# Tuning a minibinder against a Bet v I family protein

The starting design was a 69-residue minibinder that laid two helices across the strands of its target, a eukaryotic Bet v I/Major latex protein domain-containing protein.

Target sequence: MALSGGGNNNSYKLETVEAEVEIKSNADKLYKVFSNQHHAFPKASSDHVHDVVVHEGDWETSGSIKLWTYTADGNVEIFKEKVEIDEANKWVSFTALEGHVLEQYRSYKIIFQVTPKSGGGGLVKITIHYGKLNDNDPPPHKYLRFAINVVHDMDAHLLKE

Starting binder sequence: SPPTLADLFIRLARKLLKKPPNELIIDNLKSIRRQFRKLLKFKRGELSKKEIKDIESNLKDISKVVAAN

Structure prediction before any mutation:
Amino acid sequence: MALSGGGNNNSYKLETVEAEVEIKSNADKLYKVFSNQHHAFPKASSDHVHDVVVHEGDWETSGSIKLWTYTADGNVEIFKEKVEIDEANKWVSFTALEGHVLEQYRSYKIIFQVTPKSGGGGLVKITIHYGKLNDNDPPPHKYLRFAINVVHDMDAHLLKE
Amino acid sequence: SPPTLADLFIRLARKLLKKPPNELIIDNLKSIRRQFRKLLKFKRGELSKKEIKDIESNLKDISKVVAAN
Repeated sequence: MALSGGGNNNSYKLETVEAEVEIKSNADKLYKVFSNQHHAFPKASSDHVHDVVVHEGDWETSGSIKLWTYTADGNVEIFKEKVEIDEANKWVSFTALEGHVLEQYRSYKIIFQVTPKSGGGGLVKITIHYGKLNDNDPPPHKYLRFAINVVHDMDAHLLKE
Repeated sequence: SPPTLADLFIRLARKLLKKPPNELIIDNLKSIRRQFRKLLKFKRGELSKKEIKDIESNLKDISKVVAAN
């Protein structure tokens, strides 16, 4: 078994973009929606998320597969993802299995990590790991912007409930 | 049985066609129309006869709503 994992740049470079979003709503409630209440998004973020349906598994189980219909930069898109949930560290990831995102990227994973703040609210760190299909394709700023908008919409939704 | 890509677009088009039109609804319907045209042009052989019929019906309804707004 070889333990050296670094030192070689490969032709399938994995890249990362990140953003942070401050939230005012309860961080635990926001995490719960992002981890296992995805059916809430079409109401909470109706300008961006149009539908979420379970493909395999259910709403709450890590490893479940869901289909998302959404609008990013004026285009209606489909995203089939496998969810991974880490309740102890308050992150959730969505790994692309199919969808429009894979027309530009050979691999795509988006991660939301929620950190409560003392005194209320919290911080959501959004991370996209991706591999470009073509070297000249842009970073996925479109999808980062979409994710930021969805976090803001859910935060606002939770504050009104 | 999980929905196909065509089923997801057909369902969304029907949902949006029931809503009072606004700029966002119209833009989303235009985007779905582009997706339907791609499906019929490039992936017709993967569509059932029912899916083709549903897509063609939705295309007609979308075009009416877009033209009126």

All structures and binding effects described here were predicted by computer, and none was measured in a laboratory.

On the binder's first helix, Leu5, Leu8 and Phe9 covered a hydrophobic patch formed by target Leu67, Val76 and Ile78. Further along, binder Arg11 made a salt bridge with target Asp51, and binder Leu12 rested on target His50. The second helix offered a more polar face, with Asn28, Ser31, Arg34 and Gln35 hydrogen-bonding to the target's Thr71, Val76 backbone, Asn75 and His100, respectively.

## 1. Gln35→Asn

Gln35, on the binder's second helix, hydrogen-bonded to target His100. With asparagine in its place, the predicted affinity was essentially unaltered.

Asn35 kept that bond and added one to the backbone of target Val76, while binder Phe9 gained contact with target His100. The shorter amide apparently did the same job, and the extra contacts brought no clear benefit. The starting design remained the best design so far.

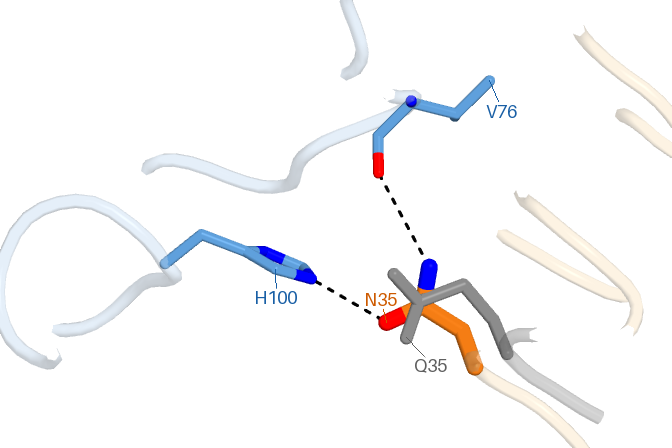
Gln35→Asn is shown near target Val76 and His100, with the old side chain in gray, the new one in orange and target residues in blue. Each close-up shows one of several predicted models, with close polar atoms joined by dashes; a bond that most other predictions lack is treated as absent in the text.

## 2. Asn28→Leu

Binder Asn28, on the second helix, hydrogen-bonded to target Thr71 and lay against target Val76. After Asn28→Leu, the computed affinity for the target was lower.

The variant could not be placed reliably on the target, so its contacts were unknown. Leucine is close to asparagine in size but has no polar group, which suggested that the bond to Thr71 mattered. Asparagine stayed.

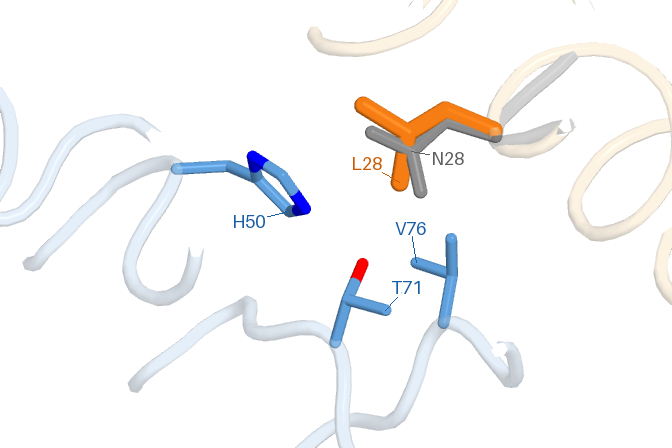
Asn28→Leu is overlaid on the earlier design's pose, beside target His50, Thr71 and Val76.

## 3. Ser31→Trp

Ser31, a turn further along the binder's helix, touched target Val76 and hydrogen-bonded to its backbone. When tryptophan was introduced here, binding was predicted to weaken.

No trustworthy bound structure emerged, and the mutation was dropped. A serine that reaches the target's backbone must sit close to it, probably leaving little room for an indole ring, and the hydroxyl was lost as well.

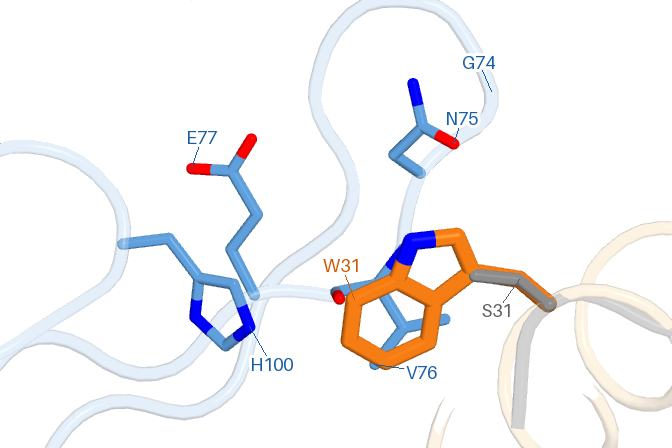
Ser31→Trp is overlaid on the earlier design's pose, with target Gly74, Asn75, Val76, Glu77 and His100.

## 4. Asn28→Asp

This mutation turned the binder amide that bonded to target Thr71 and touched Val76 into a carboxylate of nearly the same shape. Predicted affinity was compromised, and the variant was set aside.

Its binding geometry was uncertain. Aspartate's side chain cannot normally donate a hydrogen bond, and its charge is costly to bury. Together with the leucine result, this pointed to a need for a neutral, polar group at position 28.

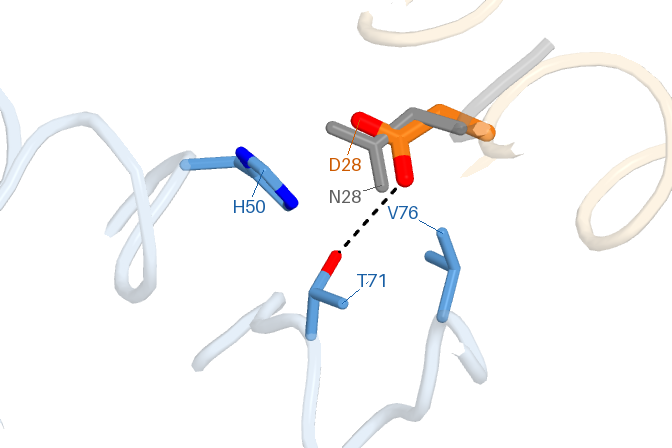
Asn28→Asp is shown with target His50, Thr71 and Val76.

## 5. Ser31→His

Histidine replaced binder Ser31, the hydrogen-bond partner of the target's Val76 backbone. After this mutation, the modelled affinity was lower, so serine was retained.

The complex was too uncertain to read contacts from. Histidine can form hydrogen bonds, but its ring probably could not make one from the short distance that suited serine.

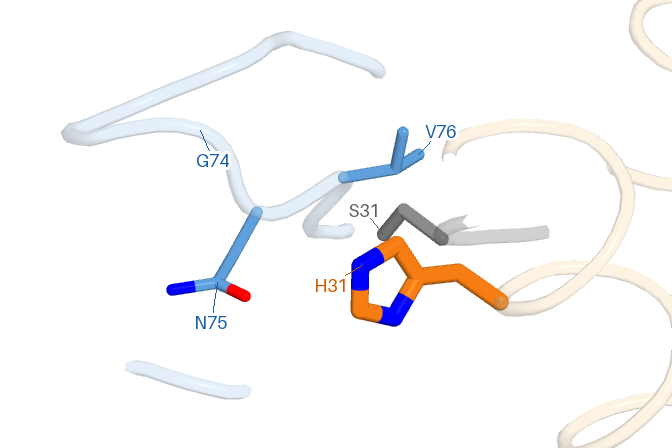
Ser31→His is shown with target Gly74, Asn75 and Val76.

## 6. Arg11→Met

Arg11, on the binder's first helix, formed the salt bridge with target Asp51. With methionine introduced, binding was expected to weaken.

No dependable arrangement of the two proteins was found. Methionine is long and flexible like arginine but uncharged, so loss of the charge pair was the likely cause. Arginine stayed.

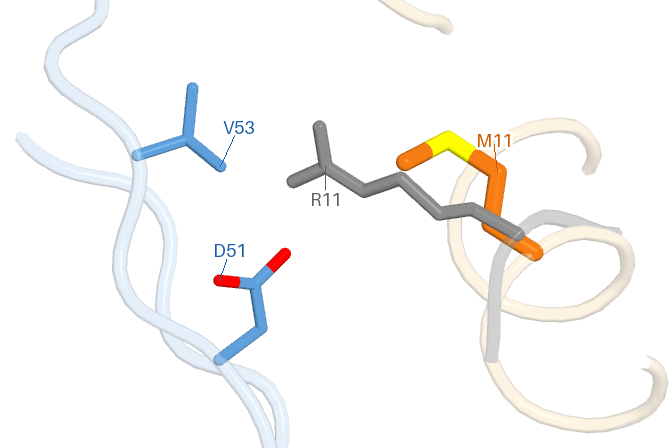
Arg11→Met is shown with target Asp51 and Val53.

## 7. Ser31→Ala

This mutation removed only the hydroxyl through which binder Ser31 bonded to the backbone of target Val76. Computed affinity was compromised, and the mutation was not kept.

Although the variant's placement was unresolved, the comparison was instructive. Alanine could hardly be too bulky, so crowding alone could not account for all the results at position 31. Tryptophan, histidine and alanine all lacked the hydroxyl, making it the likely common factor.

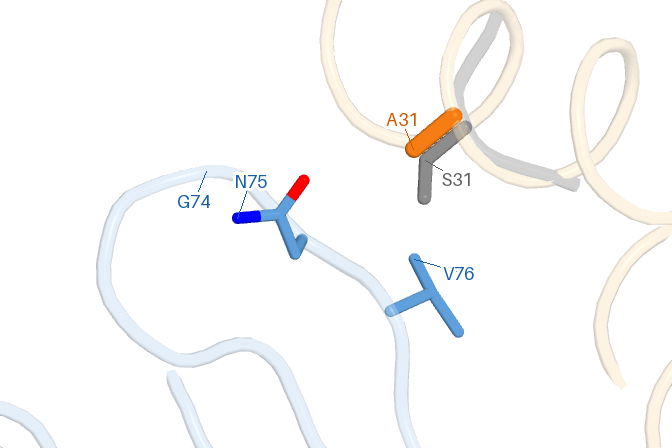
Ser31→Ala is shown with target Gly74, Asn75 and Val76.

## 8. Leu8→Phe/Phe9→Glu

On the binder's first helix, Leu8 touched target Leu67 and Ile78, and Phe9 touched target Val76 and Ile78. After both mutations, the predicted affinity was lower, and neither was kept.

The prediction gave no reliable view of the interface. Glutamate may have brought a charge onto the hydrophobic patch, or phenylalanine may have crowded position 8, but the effects could not be separated.

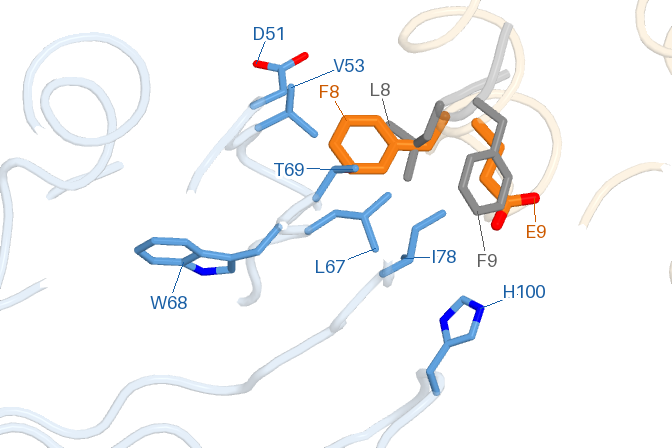
Leu8→Phe/Phe9→Glu is shown with target Asp51, Val53, Leu67, Trp68, Thr69, Ile78 and His100.

## 9. Leu12→Trp

Binder Leu12, on the first helix, rested against His50 on a target strand. When tryptophan was introduced, binding was predicted to weaken.

How this variant sat on the target was unclear. The larger side chain plausibly held the helix away from the strands, since extra hydrophobic surface helps only where it fits. Leucine was retained.

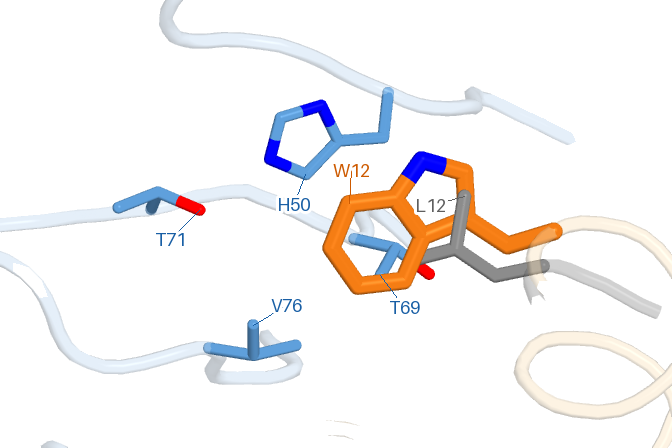
Leu12→Trp is shown with target His50, Thr69, Thr71 and Val76.

## 10. Pro2→Tyr

Pro2, in the loop preceding the binder's first helix, leaned on target His55. After Pro2→Tyr, the computed affinity was about the same.

Tyr2 touched target His55, Leu67 and Lys80 and hydrogen-bonded to target Glu98, while binder Phe9 reached target His100. These added contacts did not explain the flat result, though exposed bonds from a mobile chain end are often worth little. The starting design was still the best design so far.

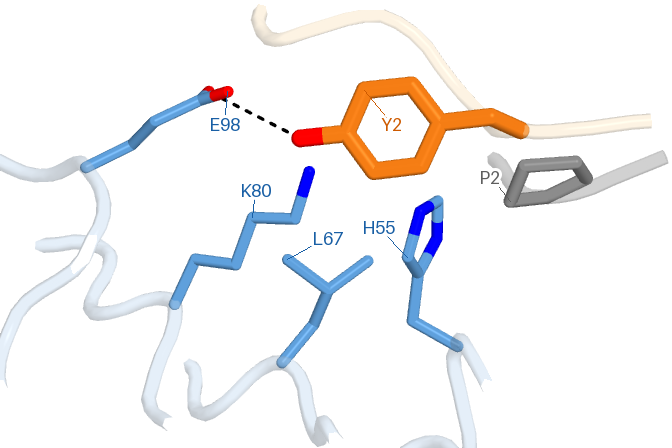
Pro2→Tyr is shown with target His55, Leu67, Lys80 and Glu98.

## 11. Leu5→Ala

Leu5, early in the binder's first helix, sat against target Ile78. Predicted affinity with alanine there was greatly improved, and this variant became the best design so far.

Ala5 still touched Ile78. In addition, binder Leu8 gained contact with target Val53 and Thr69, and binder Phe9 with target His100. Leucine had probably acted as a wedge, and trimming it let the helix settle so that neighbouring side chains fitted better.

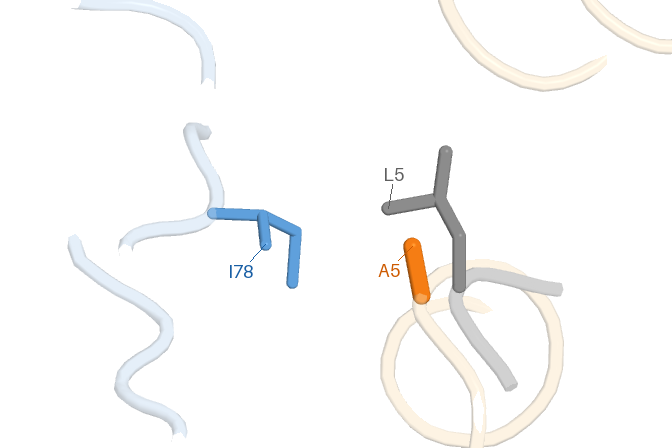
Leu5→Ala is shown with target Ile78.

## 12. Ala5→Phe/Ile32→Tyr

In the best design so far, binder Ala5 touched target Ile78, and Ile32 on the second helix touched target Val76. After both became aromatic, the modelled affinity was far lower, and the pair was discarded.

No credible bound arrangement was obtained. A ring at position 5 may have restored the wedge, consistent with alanine's advantage over leucine, but tyrosine crowding Val76 could equally have been responsible.

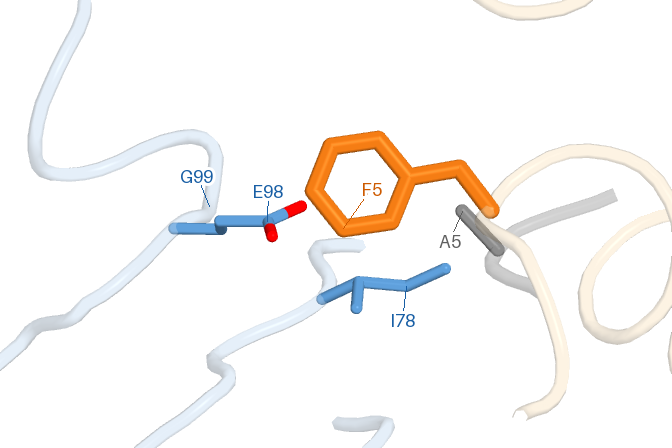
Ala5→Phe is shown with target Ile78, Glu98 and Gly99.

## 13. Gln35→Glu

In the Ala5 design, binder Gln35 lay against target His100 and hydrogen-bonded both to it and to the target's Val76 backbone. With glutamate introduced, binding was predicted to improve, and the mutation was carried forward alongside Ala5.

Glu35 kept the packing and the bond with His100 but lost the backbone bond, and binder Phe9 no longer reached His100. A carboxylate is a strong hydrogen-bond acceptor, especially toward a protonated histidine, so a better bond may have outweighed the lost contacts.

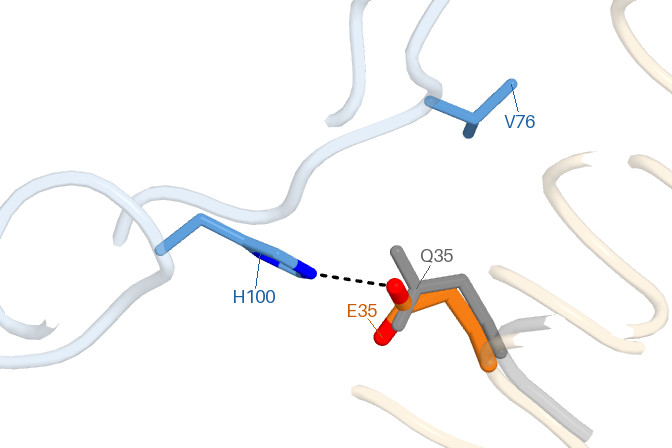
Gln35→Glu is shown with target Val76 and His100.

## 14. Lys38→His

Lys38, on the binder's second helix, only grazed target His100 and Glu103. Computed affinity for the histidine variant was compromised, so lysine stayed.

His38 made no lasting contact with the target, and binder Ser31 lost its contact with target Asn75. Lysine's positive charge may have attracted Glu103 without close contact, an effect that a shorter, mostly neutral histidine would largely lack.

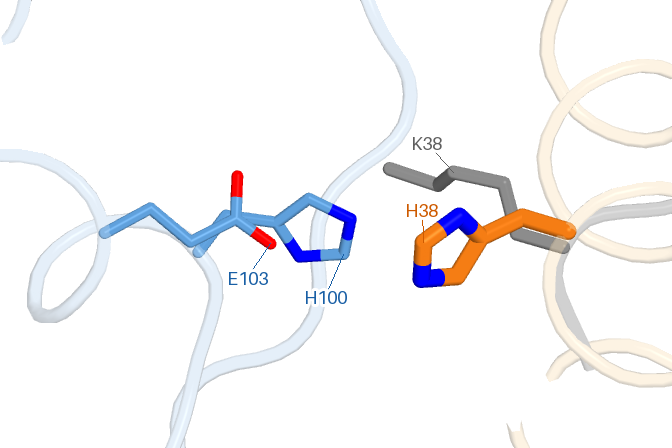
Lys38→His is shown with target His100 and Glu103.

## 15. Pro2→Ser/Phe9→Trp

Binder Pro2 rested on target His55, while binder Phe9 covered target Val76, Glu77 and Ile78. After these mutations, the predicted affinity was much lower, and both were dropped.

Ser2 still touched His55, and Trp9 added target His100 to the old partners. Binder Lys15 gained a hydrogen bond to the target's His50 backbone, but binder Ala5 and Ser31 lost contact with target Ile78 and Asn75, respectively. The larger ring may have shifted the first helix, although losing proline's rigidity could also have contributed.

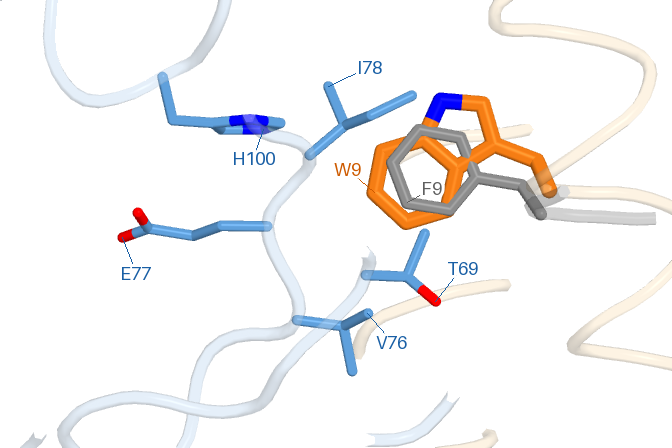
Phe9→Trp is shown with target Thr69, Val76, Glu77, Ile78 and His100.

## 16. Leu8→Tyr

Binder Leu8 nestled among target Val53, Leu67, Thr69 and Ile78. When tyrosine was introduced, binding was expected to weaken sharply.

Tyr8 retained only Val53 and Leu67. Binder Phe9 reached target His100, but binder Pro2, Pro3 and Ala5 came away from target His55, Val53 and Ile78, respectively. The long, rigid side chain seemed to pry the start of the binder off the strands, in keeping with the earlier variant containing Phe8. Leucine stayed.

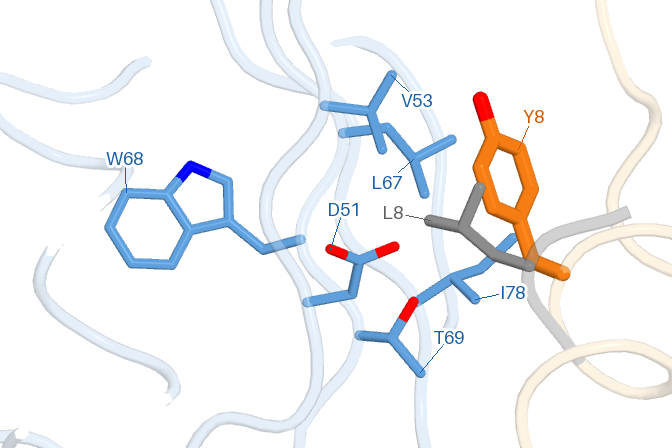
Leu8→Tyr is shown with target Asp51, Val53, Leu67, Trp68, Thr69 and Ile78.

## 17. Glu35→Leu

Binder Glu35 lay against target His100 and hydrogen-bonded to it. Modelled affinity with leucine there was compromised, and glutamate was kept.

Leu35 touched target Val76 and His100 but could not form the bond. Binder Phe9 gained target Thr69, while binder Leu8 lost target Ile78. Since glutamine, asparagine and glutamate had all bonded to His100, hydrophobic contact appeared to be a poor substitute for a polar partner.

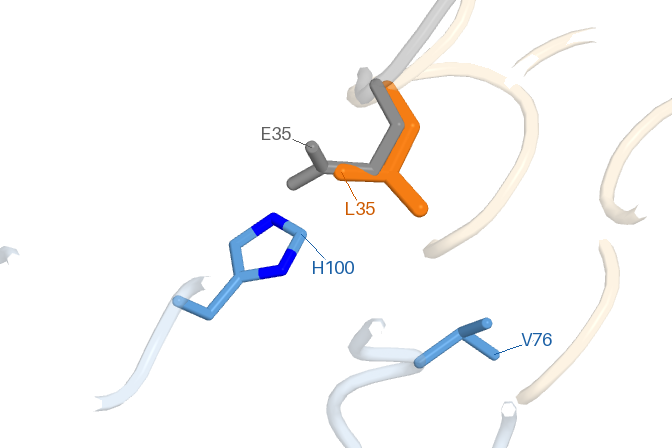
Glu35→Leu is shown with target Val76 and His100.

## 18. Phe9→Leu/Asp27→Gln

Binder Phe9 covered target Val76, Glu77 and Ile78, and Asp27 on the second helix just brushed Gly74 in a target loop. After both mutations, the predicted affinity was higher, and both were kept.

Leu9 touched only Ile78, Gln27 settled against Gly74, and binder Leu8 lost contact with Ile78. A smaller residue at position 9 may have eased the fit, or the longer, neutral glutamine may have suited the loop. Neither mutation was tested alone, so neither could take the credit.

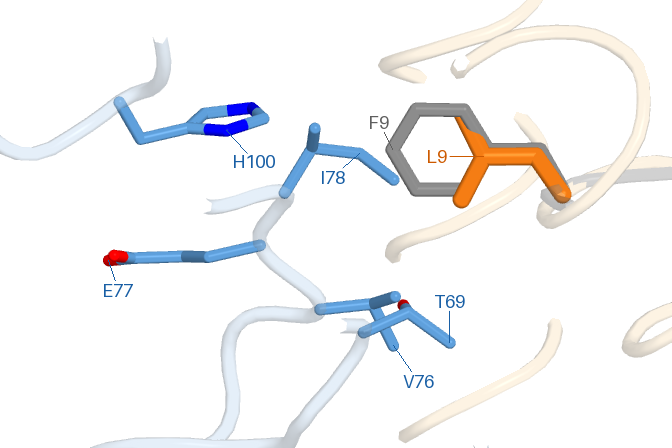
Phe9→Leu is shown with target Thr69, Val76, Glu77, Ile78 and His100.

## The best design and what the target wants

The best design overall carried Leu5→Ala/Phe9→Leu/Asp27→Gln/Gln35→Glu. It was predicted to bind far better than the starting design, and its interface was modelled with confidence.

Final binder sequence: SPPTAADLLIRLARKLLKKPPNELIIQNLKSIRREFRKLLKFKRGELSKKEIKDIESNLKDISKVVAAN

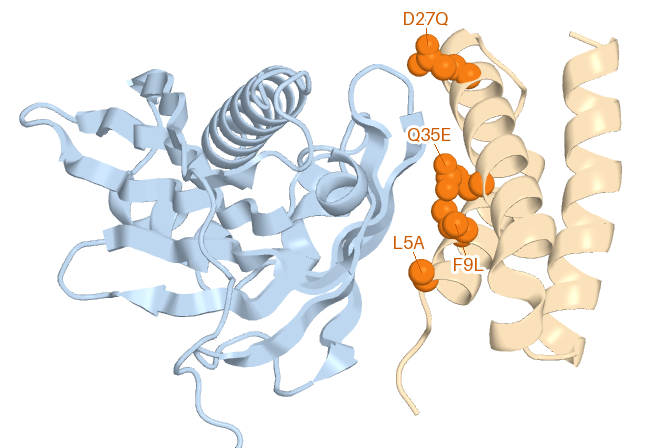
The whole final complex is shown with the target in pale blue, the binder in pale orange and the side chains that differ from the start as orange spheres.

On the binder's first helix, the predictions favored compact hydrophobic side chains: alanine at position 5 against target Ile78, leucine at 8 against target Val53, Leu67 and Thr69, and leucine at 12 against target His50. They also favored arginine at 11, paired with target Asp51.

On the second helix, they favored specific polar groups: asparagine at 28 for target Thr71, serine at 31 for the target's Val76 backbone, glutamate at 35 for target His100, and lysine at 38 near target Glu103. Binder Leu9 and Gln27 were supported only as a pair. Binder Leu24, Ile32 and Arg34 met target Asp47, Val76 and Asn75, respectively, but were never varied individually.

The predictions argued against removing the salt bridge, giving up the hydrogen-bonding groups at positions 28, 31 and 35, or adding aromatic bulk where the helices met the strands. Overall, they favored a close fit and well-matched polar partners over larger side chains that merely touched more of the target.